# Minibinder variants against a PBS lyase HEAT-like repeat protein

The target is a PBS lyase HEAT-like repeat protein from Methanoregulaceae.

Target sequence: MDDADDNTPDNRLTDQPDNHSARNSARLEHFIAMLSDDDEVSRWKAAEALGRIGDPAAVDELIGALWDDNANVRMKAAWALGQIGDRRAYAPLKRLYRMETERTKEIIEEALERIRRGIAGGER

Starting binder sequence: MKKVSEEQVIKFLDEVIALLREILAKYSDPAIIKEDFEDVVELFSEYFSKENIKYLYEQYKEIVNQ

Predicted complex (target, then binder):
Amino acid sequence: MDDADDNTPDNRLTDQPDNHSARNSARLEHFIAMLSDDDEVSRWKAAEALGRIGDPAAVDELIGALWDDNANVRMKAAWALGQIGDRRAYAPLKRLYRMETERTKEIIEEALERIRRGIAGGER
Amino acid sequence: MKKVSEEQVIKFLDEVIALLREILAKYSDPAIIKEDFEDVVELFSEYFSKENIKYLYEQYKEIVNQ
Repeated sequence: MDDADDNTPDNRLTDQPDNHSARNSARLEHFIAMLSDDDEVSRWKAAEALGRIGDPAAVDELIGALWDDNANVRMKAAWALGQIGDRRAYAPLKRLYRMETERTKEIIEEALERIRRGIAGGER
Repeated sequence: MKKVSEEQVIKFLDEVIALLREILAKYSDPAIIKEDFEDVVELFSEYFSKENIKYLYEQYKEIVNQ
């Protein structure tokens, strides 16, 4: 059982999204930079924070994180992309799924479904 | 399947083309570009007619050959 739940670090530090884009932009840029940190715990925490922020500006960097050496980082990146729901992530997630990375497969499938539901949901 | 207006279909077609341009900005491997484009078309395909699909692949050919 390699679902990330067993390895989920404590991430109760994240702020709620708000309407003040300047503050979210600074936090966004900080966590985007952390996706390249040498420490894998920093990298997967960054991916989780970016998913909670939900800003599509992080999508390209999160797509890169789908190929991280660390499985928890890959899992959190896939989860975050599903939370953001940006269609740019669909094909990269499909590519990762085809490689059948066992530890993230179920997370990838949920992310793909979230993106698909956003098409028909039409809310934004 | 097809719970969307003509206007929404046009927006989806435009979105697929925009996504192709994003793919081209990120990747140079033709196999990745083609596979990613096919996946993007598939994501929206239940809303598309055969003519829509044909149009998208014509646009793909035009854009990729630039």

All structures and outcomes here are computed predictions, and none is a laboratory measurement.

## Design 1: Y27F, E35K

Y27F with E35K ranks far lower than the starting sequence, which remains the parent. Originally, the binder's loop residue Tyr27 hydrogen-bonds to target Arg95, and Glu35 on helix 2 forms a salt bridge with target Arg98. The variant cannot be placed reliably on the target. Phenylalanine lacks the bonding hydroxyl and lysine brings positive charge toward an arginine, so either could be responsible.

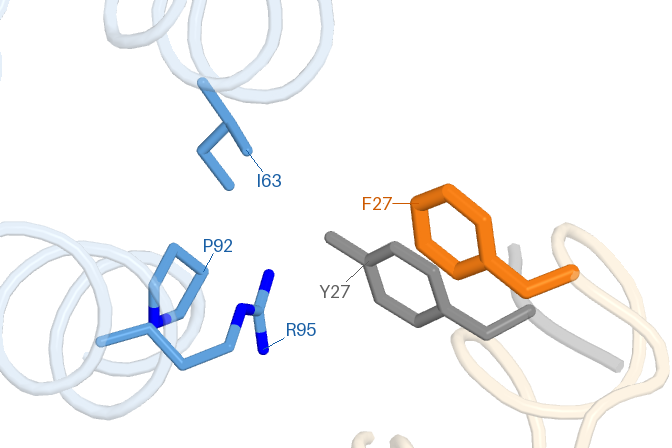
Y27F overlaid on the parent pose, with the old side chain gray, the new one orange, and target Ile63, Pro92 and Arg95 blue. Each close-up shows one of several predicted models, with close polar atoms joined by dashes; the text goes by what most predictions agree on, which may be fewer bonds.

## Design 2: E22Y

E22Y comes out ahead in the prediction and becomes the parent sequence. On binder helix 1, Glu22 rests against target Arg88 but lies near the like-charged target Asp60. Tyrosine keeps the Arg88 contact while packing against Asp60 and hydrogen-bonding to it, probably turning a repulsion into an attraction. Elsewhere, binder Tyr47 gains contact with target Ala120, and binder Lys26 loses its salt bridge to Asp60.

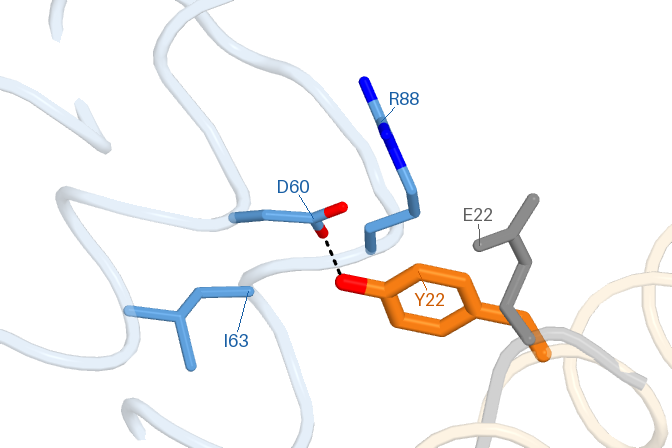
E22Y beside target Asp60, Ile63 and Arg88.

## Design 3: Y22D, E35S

With Y22D and E35S, predicted affinity is higher, and both are carried forward. Binder Asp22 still touches target Arg88 but trades the hydrogen bond to target Asp60 for a like-charge approach, while binder Lys26 regains its bridge to Asp60. Ser35 gives up the binder's Glu35 salt bridge and only grazes target Arg98. These contacts do not readily explain the gain, and neither substitution is tested alone.

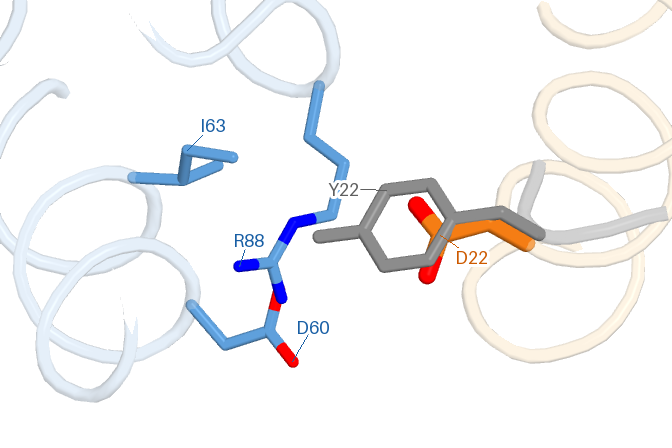
Y22D beside target Asp60, Ile63 and Arg88.

## Design 4: D22Y, E42N, L43M

Combining D22Y, E42N and L43M gives a much poorer predicted binder, so design 3 stays the parent sequence. On its helix 2, Glu42 pairs with target Lys94, and Leu43 nestles among target Arg87, Tyr90, Ile115, Arg116 and Ile119. No dependable pose emerges for the variant. Since Tyr22 is favorable in design 2, the lost charge at 42 or the altered shape at 43 is the likelier cause.

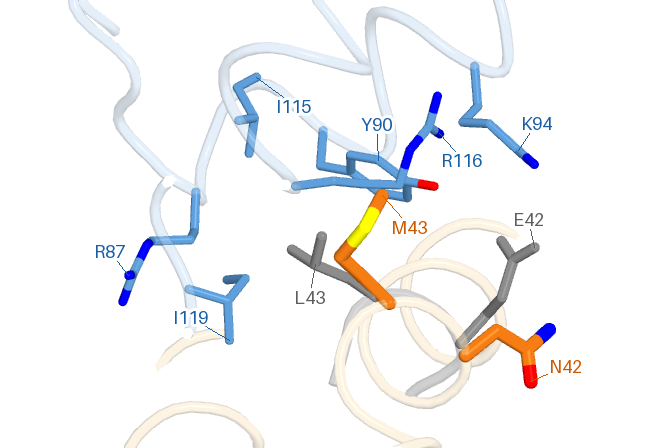
L43M and E42N on the parent pose, with target Arg87, Tyr90, Lys94, Ile115, Arg116 and Ile119.

## Design 5: Y27S, I32A, Q59K

Y27S, I32A and Q59K together fall far behind the parent sequence, with no trustworthy placement. In the parent, target Arg95 hydrogen-bonds to binder Tyr27 and lies against binder Ile32, whereas Gln59 on helix 3 makes no lasting target contact. Shortening both neighbors of Arg95 may leave that arginine poorly supported.

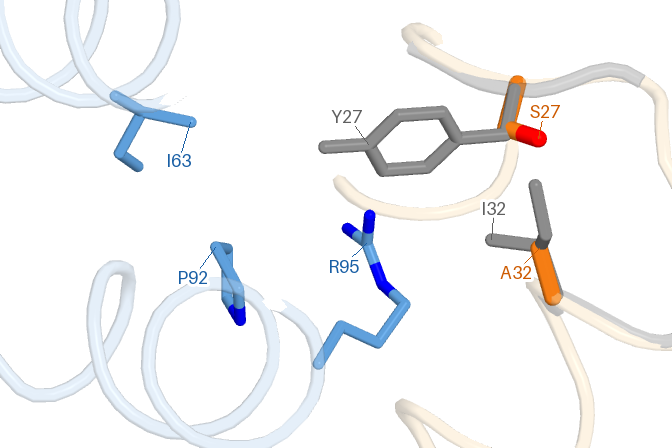
Y27S and I32A on the parent pose, with target Ile63, Pro92 and Arg95.

## Design 6: D39E, L43I, Y47N

The design carrying D39E, L43I and Y47N ranks far lower. Along the parent's helix 2, Asp39 touches target Tyr90, Ala91 and Lys94 and bridges to Arg98, while Leu43 and Tyr47 both meet target Ile119. The variant's position is uncertain. A longer acid, a differently branched aliphatic residue and the loss of an aromatic ring could each disturb this fit.

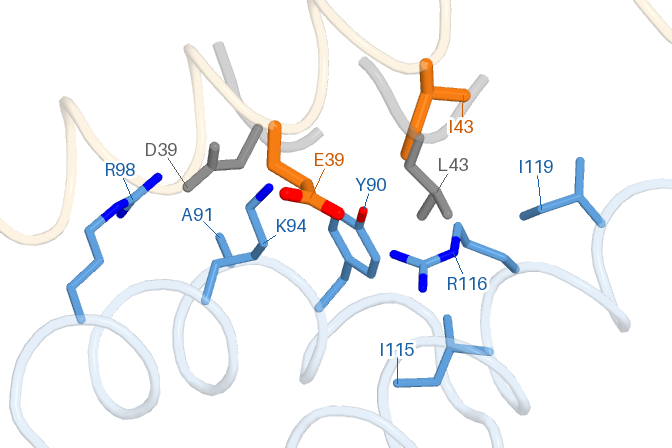
D39E and L43I on the parent pose, with target Tyr90, Ala91, Lys94, Arg98, Ile115, Arg116 and Ile119.

## Design 7: E15W, I32E

E15W plus I32E lowers predicted affinity sharply, and the complex is no longer modelled with confidence. The parent's Glu15, on helix 1, lies along target Arg87 and forms a salt bridge that tryptophan cannot make. Glutamate at binder position 32 could in principle pair with target Arg95, but it replaces an isoleucine that packs there.

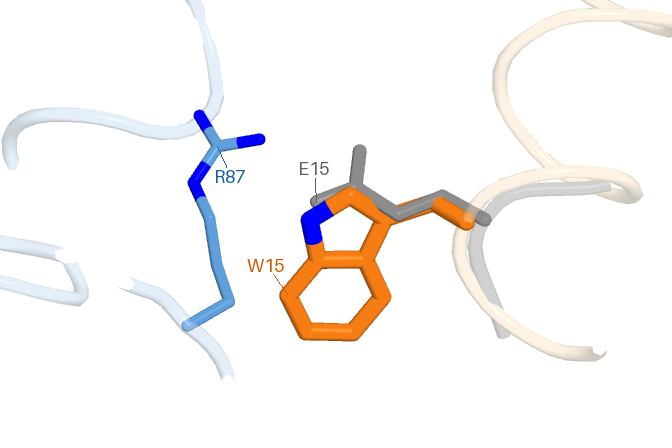
E15W on the parent pose, with target Arg87.

## Design 8: K26L, E42V

K26L and E42V come out far behind in the prediction. In the parent sequence, Lys26 pairs with target Asp60 and Glu42 with target Lys94. Nonpolar replacements can form neither salt bridge, and the variant finds no convincing pose. Valine also suits helices poorly, so the cost may go beyond charge.

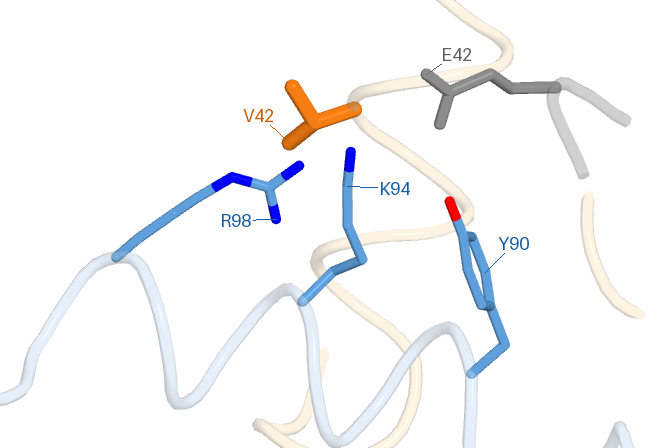
E42V on the parent pose, with target Tyr90, Lys94 and Arg98.

## Design 9: S35Y, D36L

S35Y with D36L makes a far poorer predicted binder. The parent's Ser35 scarcely reaches target Arg98, but its helix 2 neighbor Asp36 sits against target Ala91 and Arg95, forming a salt bridge with the latter. The variant's contacts cannot be read reliably. Losing that acid is a plausible cause, as is crowding from the tyrosine.

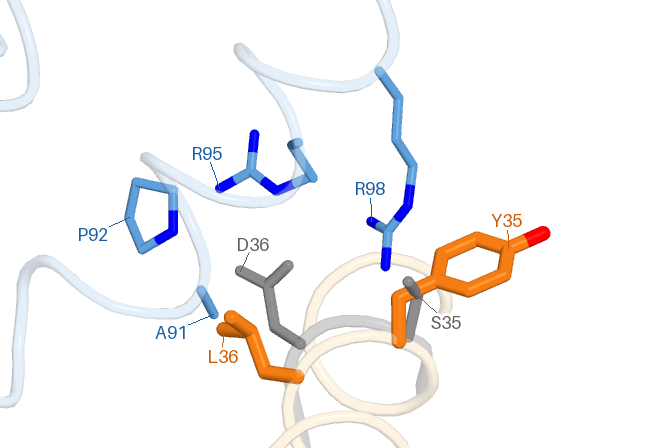
D36L and S35Y on the parent pose, with target Ala91, Pro92, Arg95 and Arg98.

## Design 10: E15K

E15K alone ranks far below the parent sequence and leaves the binder without a credible pose. It replaces the acidic partner of target Arg87 with a positive side chain. The likely explanation is that attraction becomes repulsion, and here the effect belongs to binder position 15 alone.

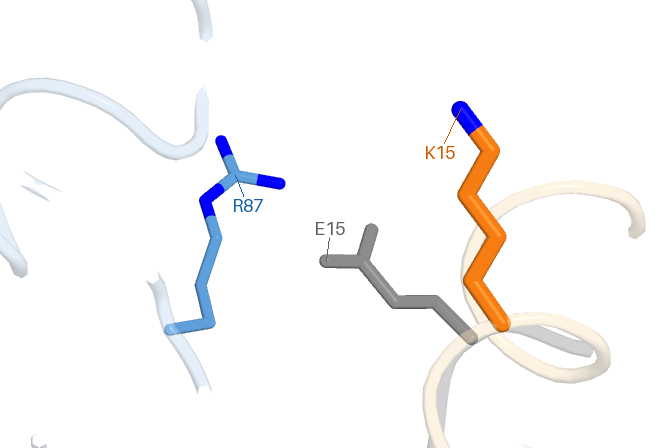
E15K on the parent pose, with target Arg87.

## Design 11: E15I, L43M

For E15I with L43M, predicted affinity is much lower and the docking is unresolved. Isoleucine cannot reproduce the salt bridge from binder Glu15 to target Arg87. Flexible methionine may also fit less snugly than leucine between target Tyr90, Ile115 and Ile119, although, as in design 4, its effect is not isolated.

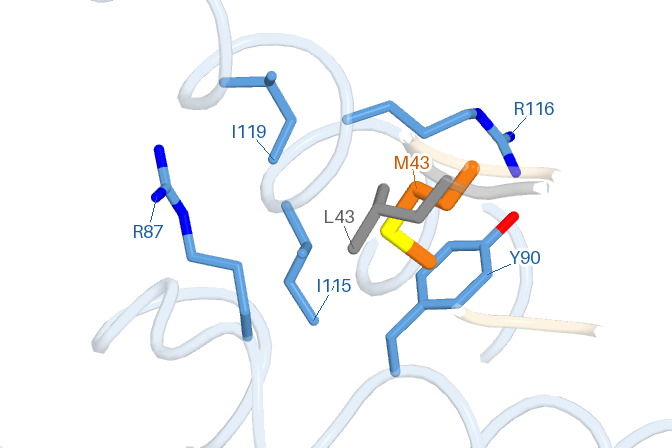
L43M on the parent pose, with target Arg87, Tyr90, Ile115, Arg116 and Ile119.

## Design 12: F44L

F44L puts the design far behind in the prediction. At this position on binder helix 2, phenylalanine and leucine both touch target Ile119, so the contacts do not explain the drop. The larger ring may fill the space better or brace the binder's own helices.

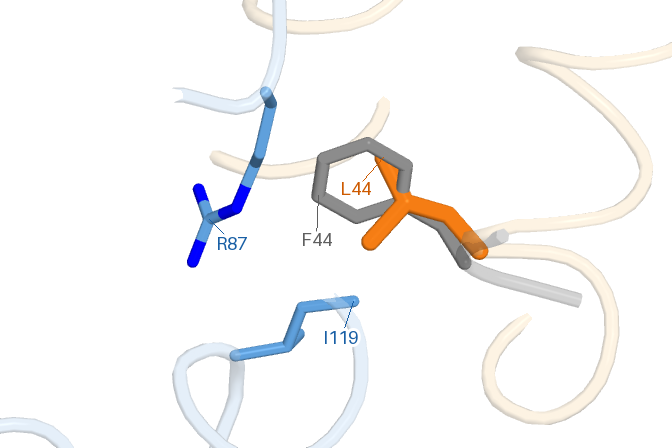
F44L beside target Arg87 and Ile119.

## Design 13: E15P

The E15P variant is a much poorer predicted binder. Proline hardly reaches target Arg87, and the salt bridge is gone. The binder also shifts, separating its Leu43 from Arg87 and its Tyr47 from target Ala120. Besides removing the charge, proline probably distorts helix 1.

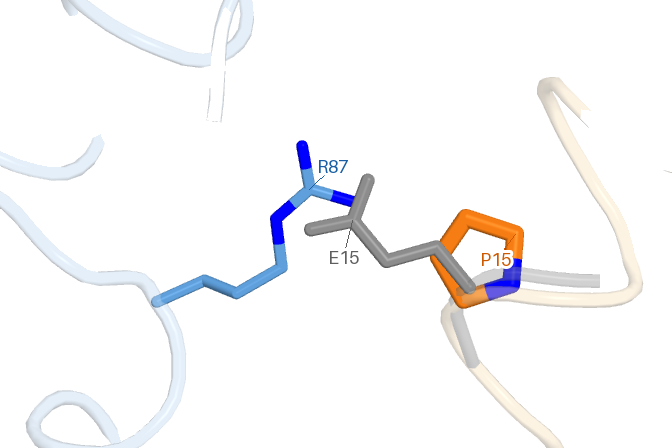
E15P beside target Arg87.

## Design 14: F12S, E42F, L43Y

Together, F12S, E42F and L43Y rank far lower, with no well-defined pose. The parent's Phe12 and Leu43 both lean on target Ile119, and its Glu42 pairs with target Lys94. Serine removes nonpolar surface from helix 1, while the new rings may overcrowd helix 2.

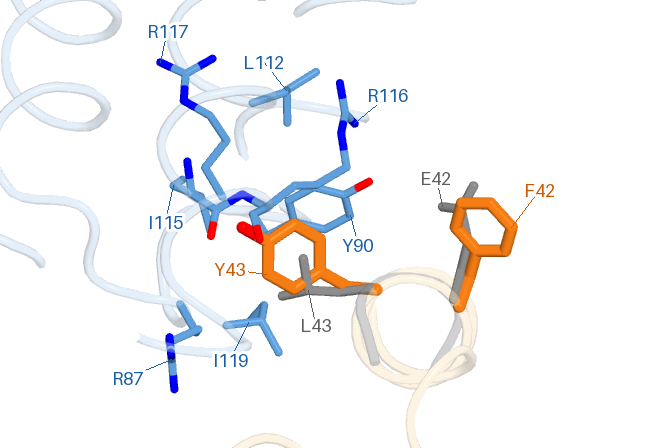
L43Y and E42F on the parent pose, with target Arg87, Tyr90, Leu112, Ile115, Arg116, Arg117 and Ile119.

## Design 15: L19M

L19M has lower predicted affinity than the parent sequence. Leu19 on binder helix 1 rests against target Arg87 and Arg88, but methionine keeps only Arg87. Binder Asp22 loses contact with Arg88 too. Reduced packing there seems to outweigh both a new hydrogen bond from binder Ser35 to target Arg98 and the separation of Asp22 from target Asp60.

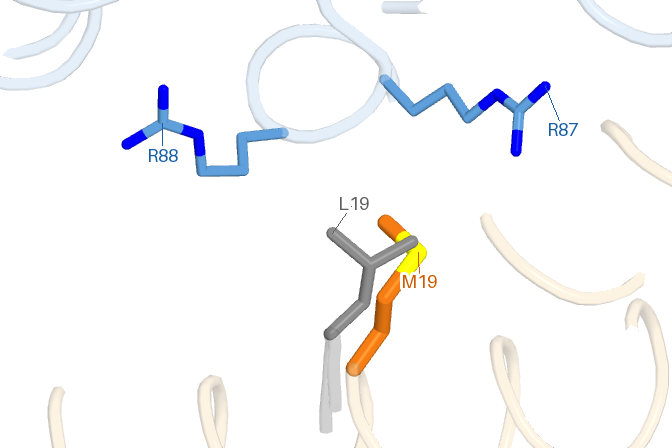
L19M beside target Arg87 and Arg88.

## Design 16: F12Y

F12Y ranks about level with the parent sequence and is not kept. The ring on binder helix 1 still lies against target Ile119, and its hydroxyl adds a hydrogen bond to that residue's backbone. Meanwhile, binder Glu42 loses its bridge to target Lys94 and binder Tyr47 leaves target Ala120, so gains and losses may cancel.

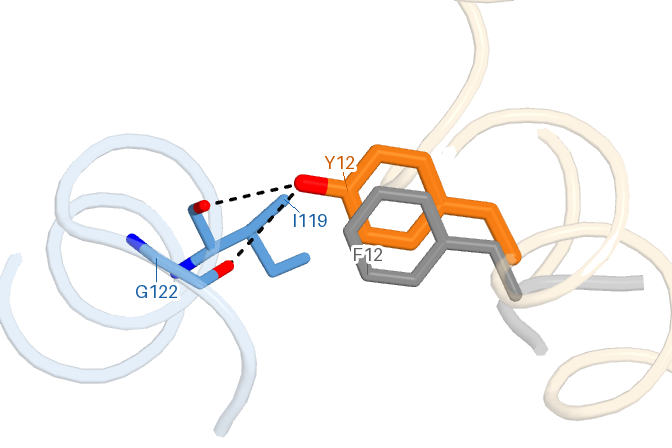
F12Y beside target Ile119 and Gly122.

## Design 17: D22Y, Y27Q, F48L

D22Y, Y27Q and F48L yield a better predicted binder than design 3, and all are kept. Binder Tyr22 replaces the like-charge approach to target Asp60 with a hydrogen bond and packs against target Asp60, Ile63 and Arg88. In the binder's loops, Gln27 only brushes target Arg95, losing the hydrogen bond, and position 48 has no steady target contact before or after. Binder Ser35 gains a hydrogen bond to target Arg98. Design 2 makes Tyr22 a plausible contributor, but the credit cannot be divided here.

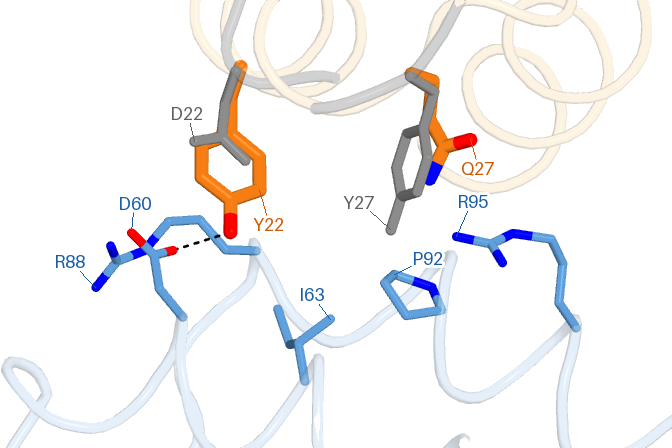
D22Y and Y27Q beside target Asp60, Ile63, Arg88, Pro92 and Arg95.

## The highest-ranked sequence

Design 17 is the best overall and ranks far higher than the start, from which it differs by E22Y, Y27Q, E35S and F48L.

Final binder sequence: MKKVSEEQVIKFLDEVIALLRYILAKQSDPAIIKSDFEDVVELFSEYLSKENIKYLYEQYKEIVNQ

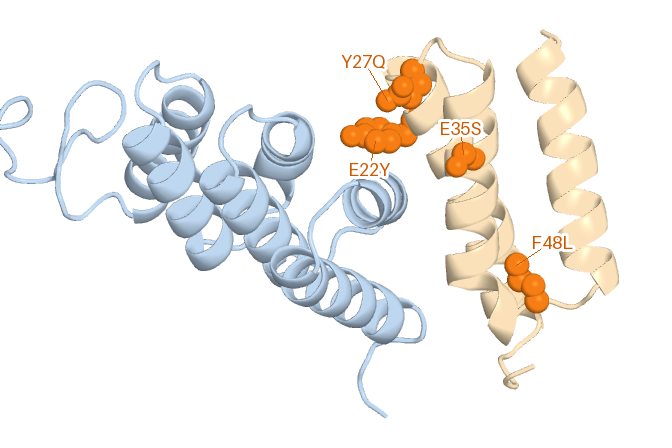
The final complex, with the target pale blue, the binder pale orange and side chains that differ from the start as orange spheres.

## What this target wants from a binder

The predictions favor acids facing the target's arginines: binder Glu15 against Arg87, Asp36 against Arg95 and Asp39 against Arg98. The evidence is clearest at position 15, since 36 and 39 change only alongside other positions. Not every polar contact is needed, as the best design has neutral serine at 35 and no hydrogen bond from 27 to the target.

Around target Ile119, the predictions favor a hydrophobic cluster of binder Phe12, Leu43, Phe44 and Tyr47, with tyrosine tolerated at 12. Along helix 1, they favor leucine at 19 to span target Arg87 and Arg88, and tyrosine over glutamate at 22, where it joins binder Lys26 in engaging target Asp60.

The substitutions to avoid are lysine or proline at 15, leucine at 44 and, less severely, methionine at 19. Every combination that alters binder Ile32, Glu42 or Leu43 also ranks far lower, although none isolates those positions. Even conservative swaps in the packed regions can cost predicted affinity, so side-chain shape appears to matter alongside charge.